Target, a MerR family transcriptional regulator from Commensalibacter: MMTFEMFCLNLPEVTSAEIKIWIENQWLRPQEKDGNYLFQEIDEARVHLIIELRDDLGITEDAMSVVLNLLDQLYTTRRQMKYLCEVIATDHYPDTQQKLRHMMTQQVIVDL

Starting antibody Fv, with heavy and light chains each numbered sequentially: VH: QITLKESGPTLVKPTQTLTLTCTFSGFSRFDILAEDSWIRQPPGKALEWLASIELVGYKEYNPSLKSRLTVTKDTSKNQVVLTMTNMDPVDTATYYCARQLTPSSVYWGQGTLVTVSS VL: DIQMTQSPSSLSTSVGDRVTITCRASQDVIFMLAWYQQKPGKAPKLLIYDADSLKSGVASRFSGSGSGTDFTFTISSLQPEDVATYFCQQSLSDPLTFGQGTKLEIK

Predicted complex (target, then binder):
Amino acid sequence: MMTFEMFCLNLPEVTSAEIKIWIENQWLRPQEKDGNYLFQEIDEARVHLIIELRDDLGITEDAMSVVLNLLDQLYTTRRQMKYLCEVIATDHYPDTQQKLRHMMTQQVIVDL
Amino acid sequence: QITLKESGPTLVKPTQTLTLTCTFSGFSRFDILAEDSWIRQPPGKALEWLASIELVGYKEYNPSLKSRLTVTKDTSKNQVVLTMTNMDPVDTATYYCARQLTPSSVYWGQGTLVTVSS
Amino acid sequence: DIQMTQSPSSLSTSVGDRVTITCRASQDVIFMLAWYQQKPGKAPKLLIYDADSLKSGVASRFSGSGSGTDFTFTISSLQPEDVATYFCQQSLSDPLTFGQGTKLEIK
């Protein structure tokens, strides 16, 4: 766990002002204790994700909240699917396993 | 197309800490979804998965080695780093890094042989 | 941990022959199994994913089948360039585990 000052010192690519804005925008969500932010390794990973989206992929500030929310949903869904596969494997229901295989091999394209 | 290259010491003494770096070259727009792994292969033996890391910070370790392993990702350098403490001659192996994007899309480095001896 | 056991451990056969290698998982892995080819001094190469799906660019003589705990890898007509070690890998549960390998040689 790191304080705000130590976190910013470890991340020379961003300013403390930028970090405050990203927290205000809910792009970065550190733990809060007694009116102070506490940062973890996952918050550092989140900062680098935001930088990569902005600088390498050209995601504009207007789109950043939407993109981050979609990535969060995607990773949550991926982990939920992994858990579901593990549960189905332990239940030994052949029909369910066959249906799971069919579903996992289909590509889903979402029209927006 | 991406390529991966492992780098680090090729000879380590028992009890020392091994640090290996995997450097990625080339870029795919799907790399943001990648899971990066370290795998080793002792001479003449099966591959053994060591650790995995995702861009969003999720990490997994082989439970039998977890106390000795640390995996980190440095996105500014396009690198994934493995640290393995308290090396022993039985840890002599070829160490690979790999990047998996989908079940059908996996890229491996060429591997680096690490020998642990006095 | 899910243990992967292959049979046979080595195989020597002739060009044009059909080759069959089996892989047994100690626990049900559904269809989350891959087959790899590894030549000496080289990194593994993915051939089959999800038990029976051929990776793009891999020759059609390679195939996989099975589900649950019992899986089969087949080369329909062995070619000289197929001399390698072949192994399975389960991807259902951590730690990810590999079979011990089957060394394939030509007589």

All structures and binding changes here come from computational modelling, not from measurement.

## Mutant 1

The predicted effect on affinity of heavy F27→N with heavy Y58→D is negligible. In CDR-H1, heavy F27 only grazes target L57, and asparagine finds no lasting partner. In CDR-H2, heavy Y58 rests against target R79, and aspartate replaces that packing with a salt bridge. Heavy L33 also loses touch with target Y75, so the gains and losses may cancel. Neither swap is kept.

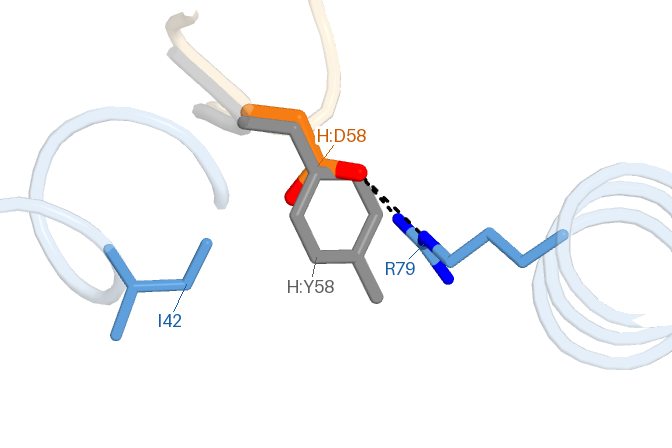
Heavy Y58→D beside target I42 and R79, with the old side chain gray, the new one orange and target residues blue. Each close-up shows one of several predicted models, with close polar atoms joined by dashes; the text counts only contacts that most of the models share.

## Mutant 2

With heavy R29→L and heavy L33→F, both in CDR-H1, the modelled complex seems more loosely bound. In the parent sequence, heavy R29 lies against target L57, while heavy L33 contacts target L74 and Y75 and makes a backbone hydrogen bond to R78. The mutant cannot be placed reliably, so its contacts offer no explanation. Both swaps are dropped.

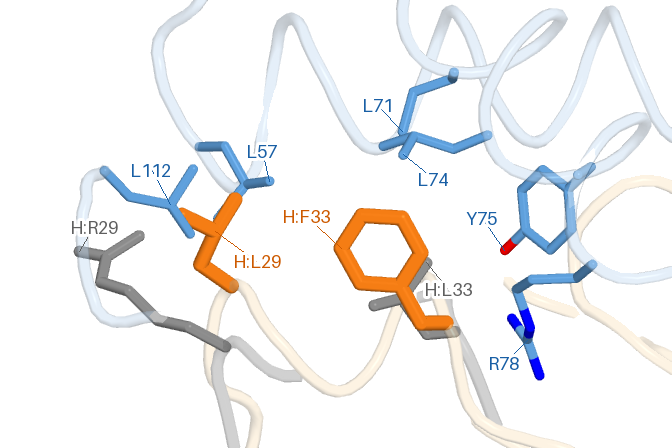
Heavy L33→F and R29→L with target L57, L71, L74, Y75 and R78.

## Mutant 3

Following light D28→Y and light S93→R, the complex shows essentially unchanged predicted binding. In CDR-L1, light D28 hydrogen-bonds to target H92 and Q97, whereas tyrosine leans on A89. In CDR-L3, arginine turns a glancing contact with target E86 into packing and a hydrogen bond to its backbone. That may offset the lost bonds and light F31's lost contact with target M104. The parent sequence stays.

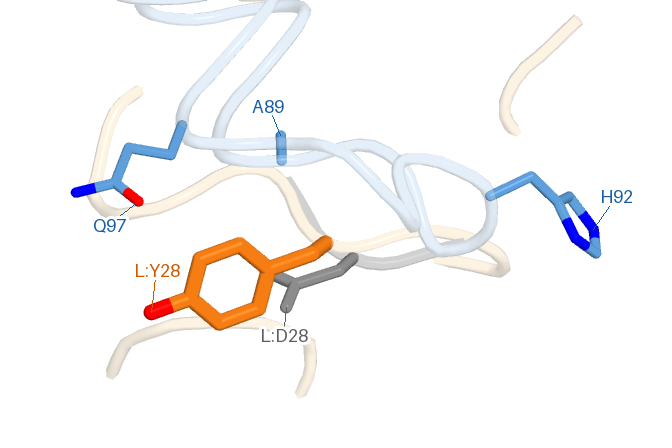
Light D28→Y with target A89, H92 and Q97.

## Mutant 4

Binding is computed for light D94→Q, which neither helps nor hurts. This CDR-L3 aspartate forms a salt bridge with target K82, which neutral glutamine cannot do. The bridge may be dispensable, although the mutant's placement is too uncertain to show what glutamine does instead. The swap is not kept.

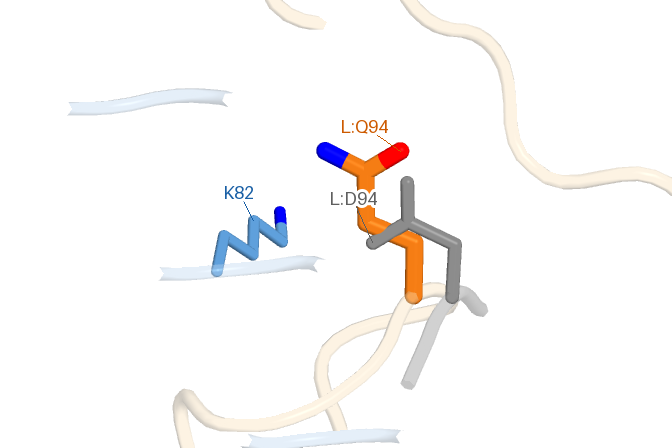
Light D94→Q with target K82.

## Mutant 5

For heavy R29→F with light D50→Q, no real effect on affinity is expected. Phenylalanine lies against target L57 just as arginine does. In CDR-L2, light D50 makes a backbone hydrogen bond to target R101, while glutamine only skims R101, M104 and T105. A new salt bridge from heavy E54 to target R79 may compensate. The parent sequence is unchanged.

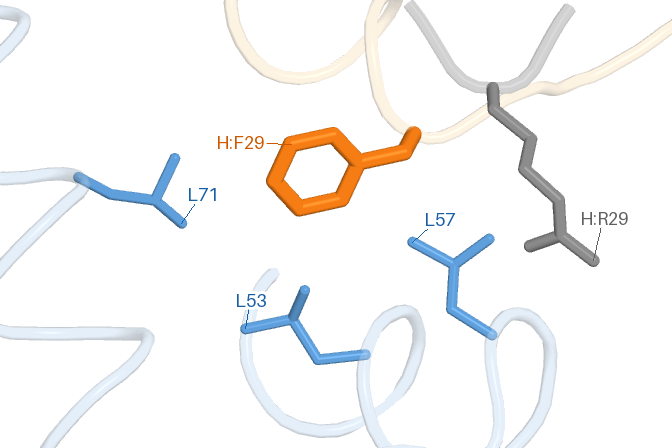
Heavy R29→F with target L53, L57 and L71.

## Mutant 6

With light D28→Q and light A51→E, the modelled complex seems about as tightly bound as before. Glutamine gives up the aspartate's hydrogen bonds to target H92 and Q97. In CDR-L2, alanine hardly reaches target R101, but the longer, acidic glutamate lies along it and forms a salt bridge. Light I30 also picks up target I88, and light F31 picks up target T105. The trade appears even, and neither swap carries forward.

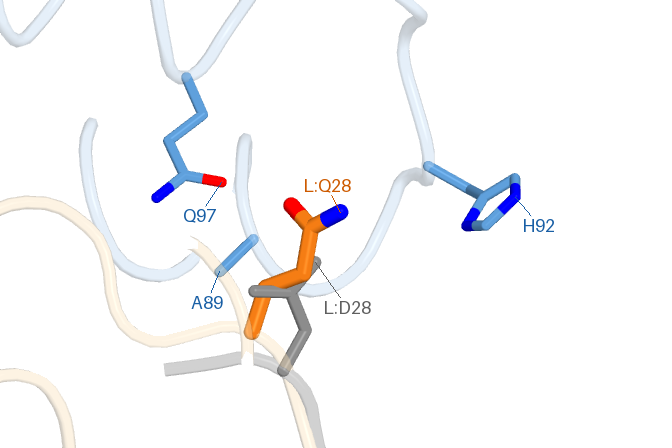
Light D28→Q with target A89, H92 and Q97.

## Mutant 7

Following light F31→W, the complex shows improved predicted binding. This CDR-L1 phenylalanine sits against target L100, R101 and M104. Tryptophan keeps those contacts and extends to Q97, so its larger ring probably helps by covering more of the helix face. Light W31 joins the parent sequence.

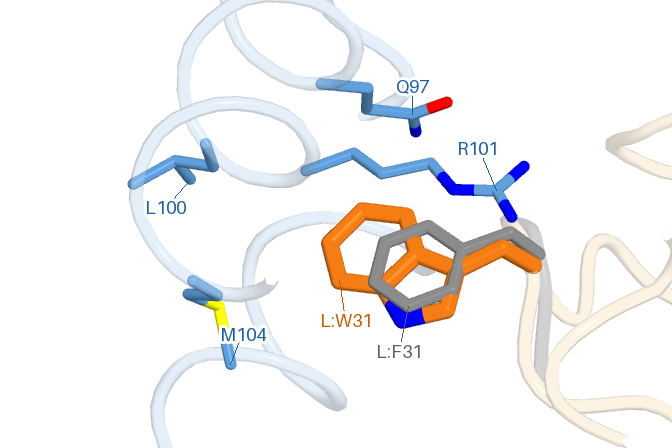
Light F31→W with target Q97, L100, R101 and M104.

## Mutant 8

Binding is computed for heavy L55→F with heavy S105→E, and the pair helps greatly. In CDR-H2, leucine touches target L49, whereas phenylalanine settles against L71 and Y75, a surface suited to an aromatic ring. Heavy Y58 moves from target R79 to I42, and heavy I32 loses its backbone hydrogen bond to target Y75.

Heavy position 105, in CDR-H3, has no stable target contact before or after. The contacts thus point to the phenylalanine, but neither swap is tested alone. Both enter the parent sequence.

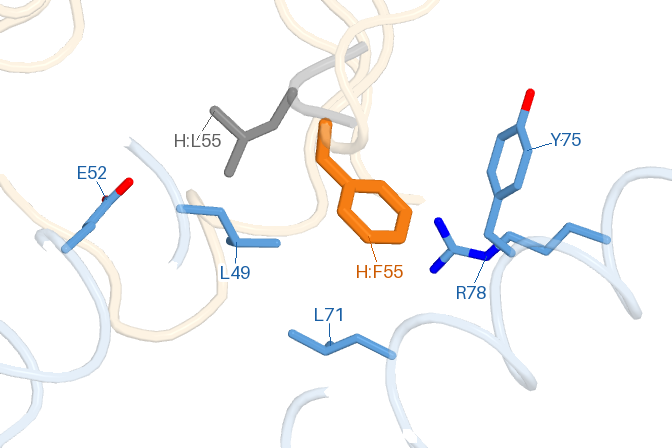
Heavy L55→F with target L49, E52, L71, Y75 and R78.

## Mutant 9

The expected effect on affinity of heavy R29→K is close to none. In the current parent sequence, this arginine no longer holds a contact with the target, and lysine makes none either. Exchanging one positive side chain for another probably matters little there, and arginine stays.

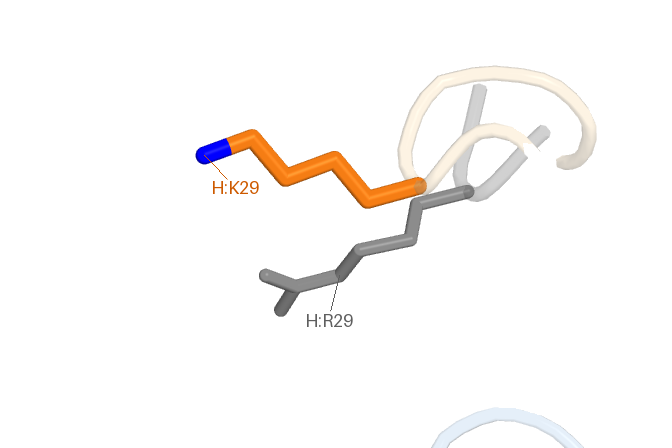
Heavy R29→K, with no target residue near enough to draw.

## Mutant 10

With light D28→L and light D94→Q, the modelled complex seems more loosely bound. Leucine keeps the contact with target A89 but cannot hydrogen-bond to H92 and Q97, and glutamine loses a faint contact with target K82. Heavy I32 and F55 lose target L53 and Y75 respectively, although heavy I32 regains its bond to target Y75 and heavy Y58 returns to target R79.

Light D94→Q alone is neutral in an earlier parent sequence, which casts suspicion on the leucine. Mutants 3 and 6 tolerate losing the same hydrogen bonds, perhaps because their second swaps add contacts. This pair is dropped.

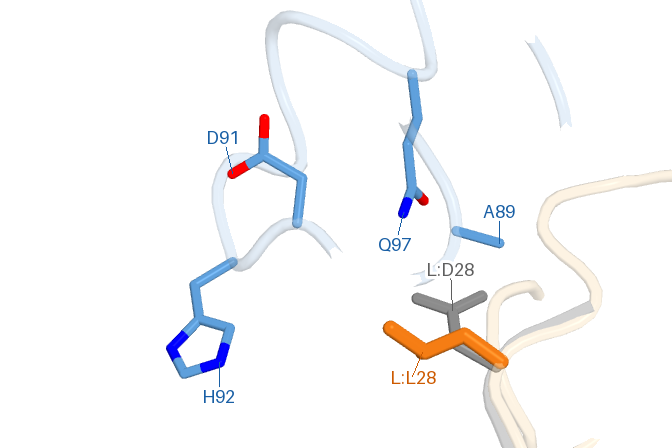
Light D28→L with target A89, D91, H92 and Q97.

## Mutant 11

Following heavy V56→R, the complex shows severely impaired predicted binding. This CDR-H2 valine rests on target Y75. Arginine retains that contact and adds a salt bridge to target D72, but it also brings positive charge close to target R46. Repulsion, perhaps along with the extra bulk, seems to outweigh the bridge. Valine stays.

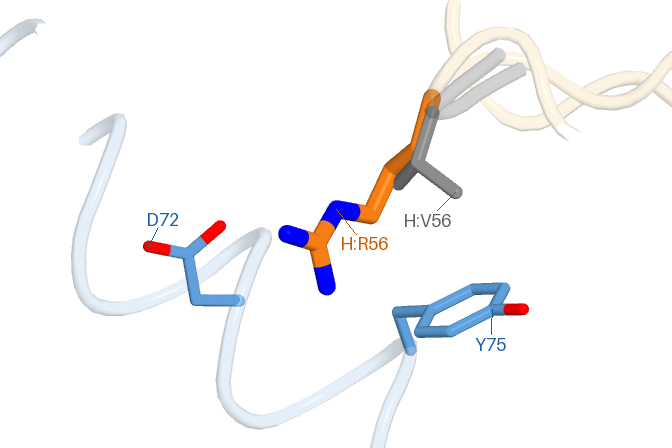
Heavy V56→R with target D72 and Y75.

## Mutant 12

Binding is computed for heavy E54→R with light S93→E, and the pair hurts badly. In CDR-H2, heavy E54 lies against target Y75, hydrogen-bonds to it and forms a salt bridge with R79. Arginine loses all of this and sits near the positive target K82. Light S93 only brushes target K82 and E86, and glutamate puts a negative charge beside the latter.

Either repulsion could contribute, and new contacts from heavy F55 to target L74 and heavy T75 to target E52 do not make up the loss. Neither swap is kept.

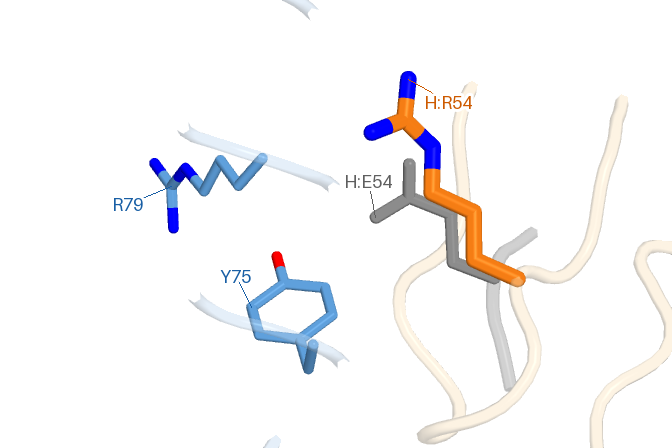
Heavy E54→R with target Y75 and R79.

## Mutant 13

The predicted effect on affinity of heavy I32→R with light S93→K is detrimental. In CDR-H1, heavy I32 nestles among target L49, E52, L53 and L57. Arginine forms salt bridges with target E52 and D56 but leaves the leucines, and heavy L33 loses target L74. The lysine finds no lasting partner in place of serine's faint contacts. Lost hydrophobic packing is a plausible cause, though the swaps are not separated. The parent sequence stands.

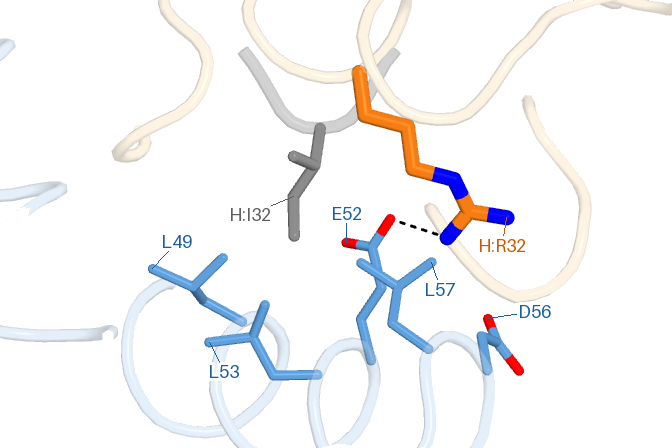
Heavy I32→R with target L49, E52, L53, D56 and L57.

## Mutant 14

With heavy E54→L and light W31→Y, the modelled complex seems far more loosely bound. Leucine cannot make glutamate's polar bonds to target Y75 and R79, and it merely grazes R78. Tyrosine just reaches target M104, where tryptophan covers C85, Q97, L100, R101 and M104.

The binder also shifts on the target: heavy I32 and F55 find new contacts, while heavy L33 loses its hold on target L74 and R78. Either swap or both may be responsible, and both are dropped.

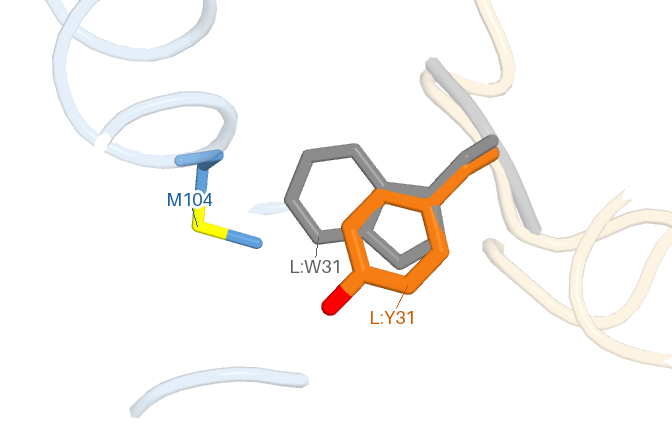
Light W31→Y with target M104, the old binder overlaid on the new pose.

## Mutant 15

Following heavy Q100→E and light M32→L, the complex shows improved predicted binding. Heavy position 100, in CDR-H3, makes no stable target contact with either side chain. In CDR-L1, leucine sits against target C85 as methionine does, and nearby light I30 gains target I88. The branched side chain may seat the loop more snugly, but the contacts change too little to assign credit. Both swaps are kept.

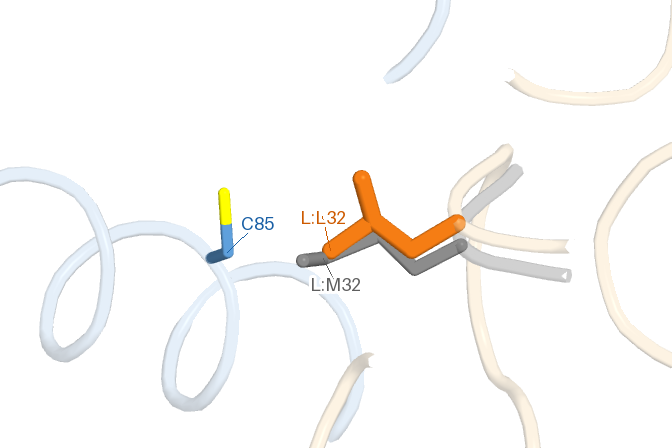
Light M32→L with target C85.

## Final design

Mutant 15 is the best design overall, and its predicted binding is far better than that of the starting antibody. It carries heavy L55→F, Q100→E and S105→E, and light F31→W and M32→L. Confidence in its modelled interface is moderate.

Final sequence: VH: QITLKESGPTLVKPTQTLTLTCTFSGFSRFDILAEDSWIRQPPGKALEWLASIEFVGYKEYNPSLKSRLTVTKDTSKNQVVLTMTNMDPVDTATYYCARELTPSEVYWGQGTLVTVSS VL: DIQMTQSPSSLSTSVGDRVTITCRASQDVIWLLAWYQQKPGKAPKLLIYDADSLKSGVASRFSGSGSGTDFTFTISSLQPEDVATYFCQQSLSDPLTFGQGTKLEIK

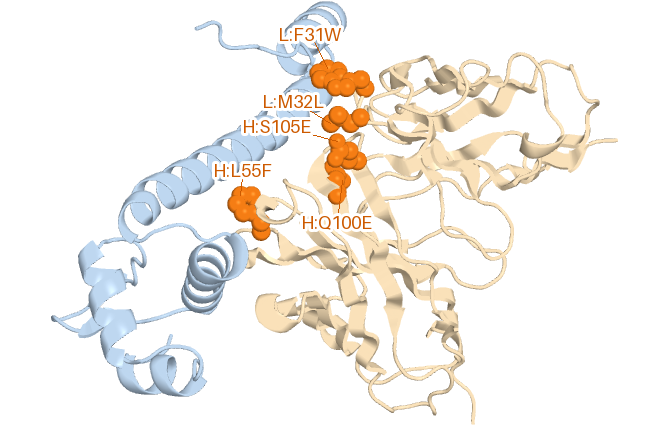
The final complex, with the target pale blue, the binder pale orange and side chains that differ from the start as orange spheres.

## What the target wants

On the light chain, the predictions favor tryptophan at position 31, against target R101 and M104. This is the only gain traced to a single swap. The best design also places aliphatic light I30, L32 and L92 around target C85, with light D28 hydrogen-bonded to target H92 and Q97 and light D52 paired with target R101.

On the heavy chain, they favor hydrophobic side chains: I32 among target L49, L53 and L57, heavy L33 on target L74, and aromatic heavy F55 with small heavy V56 around target Y75. An acid at heavy position 54 suits target R79, and heavy K59 pairs with target E41. The CDR-H3 glutamates accompany gains but have no clear interface role.

The predictions argue against putting like charges together, as with arginine at heavy 54 or 56 and possibly glutamate at light 93. They also caution against trading hydrophobic packing for salt bridges, since no swap that forms a new bridge here comes with better predicted binding.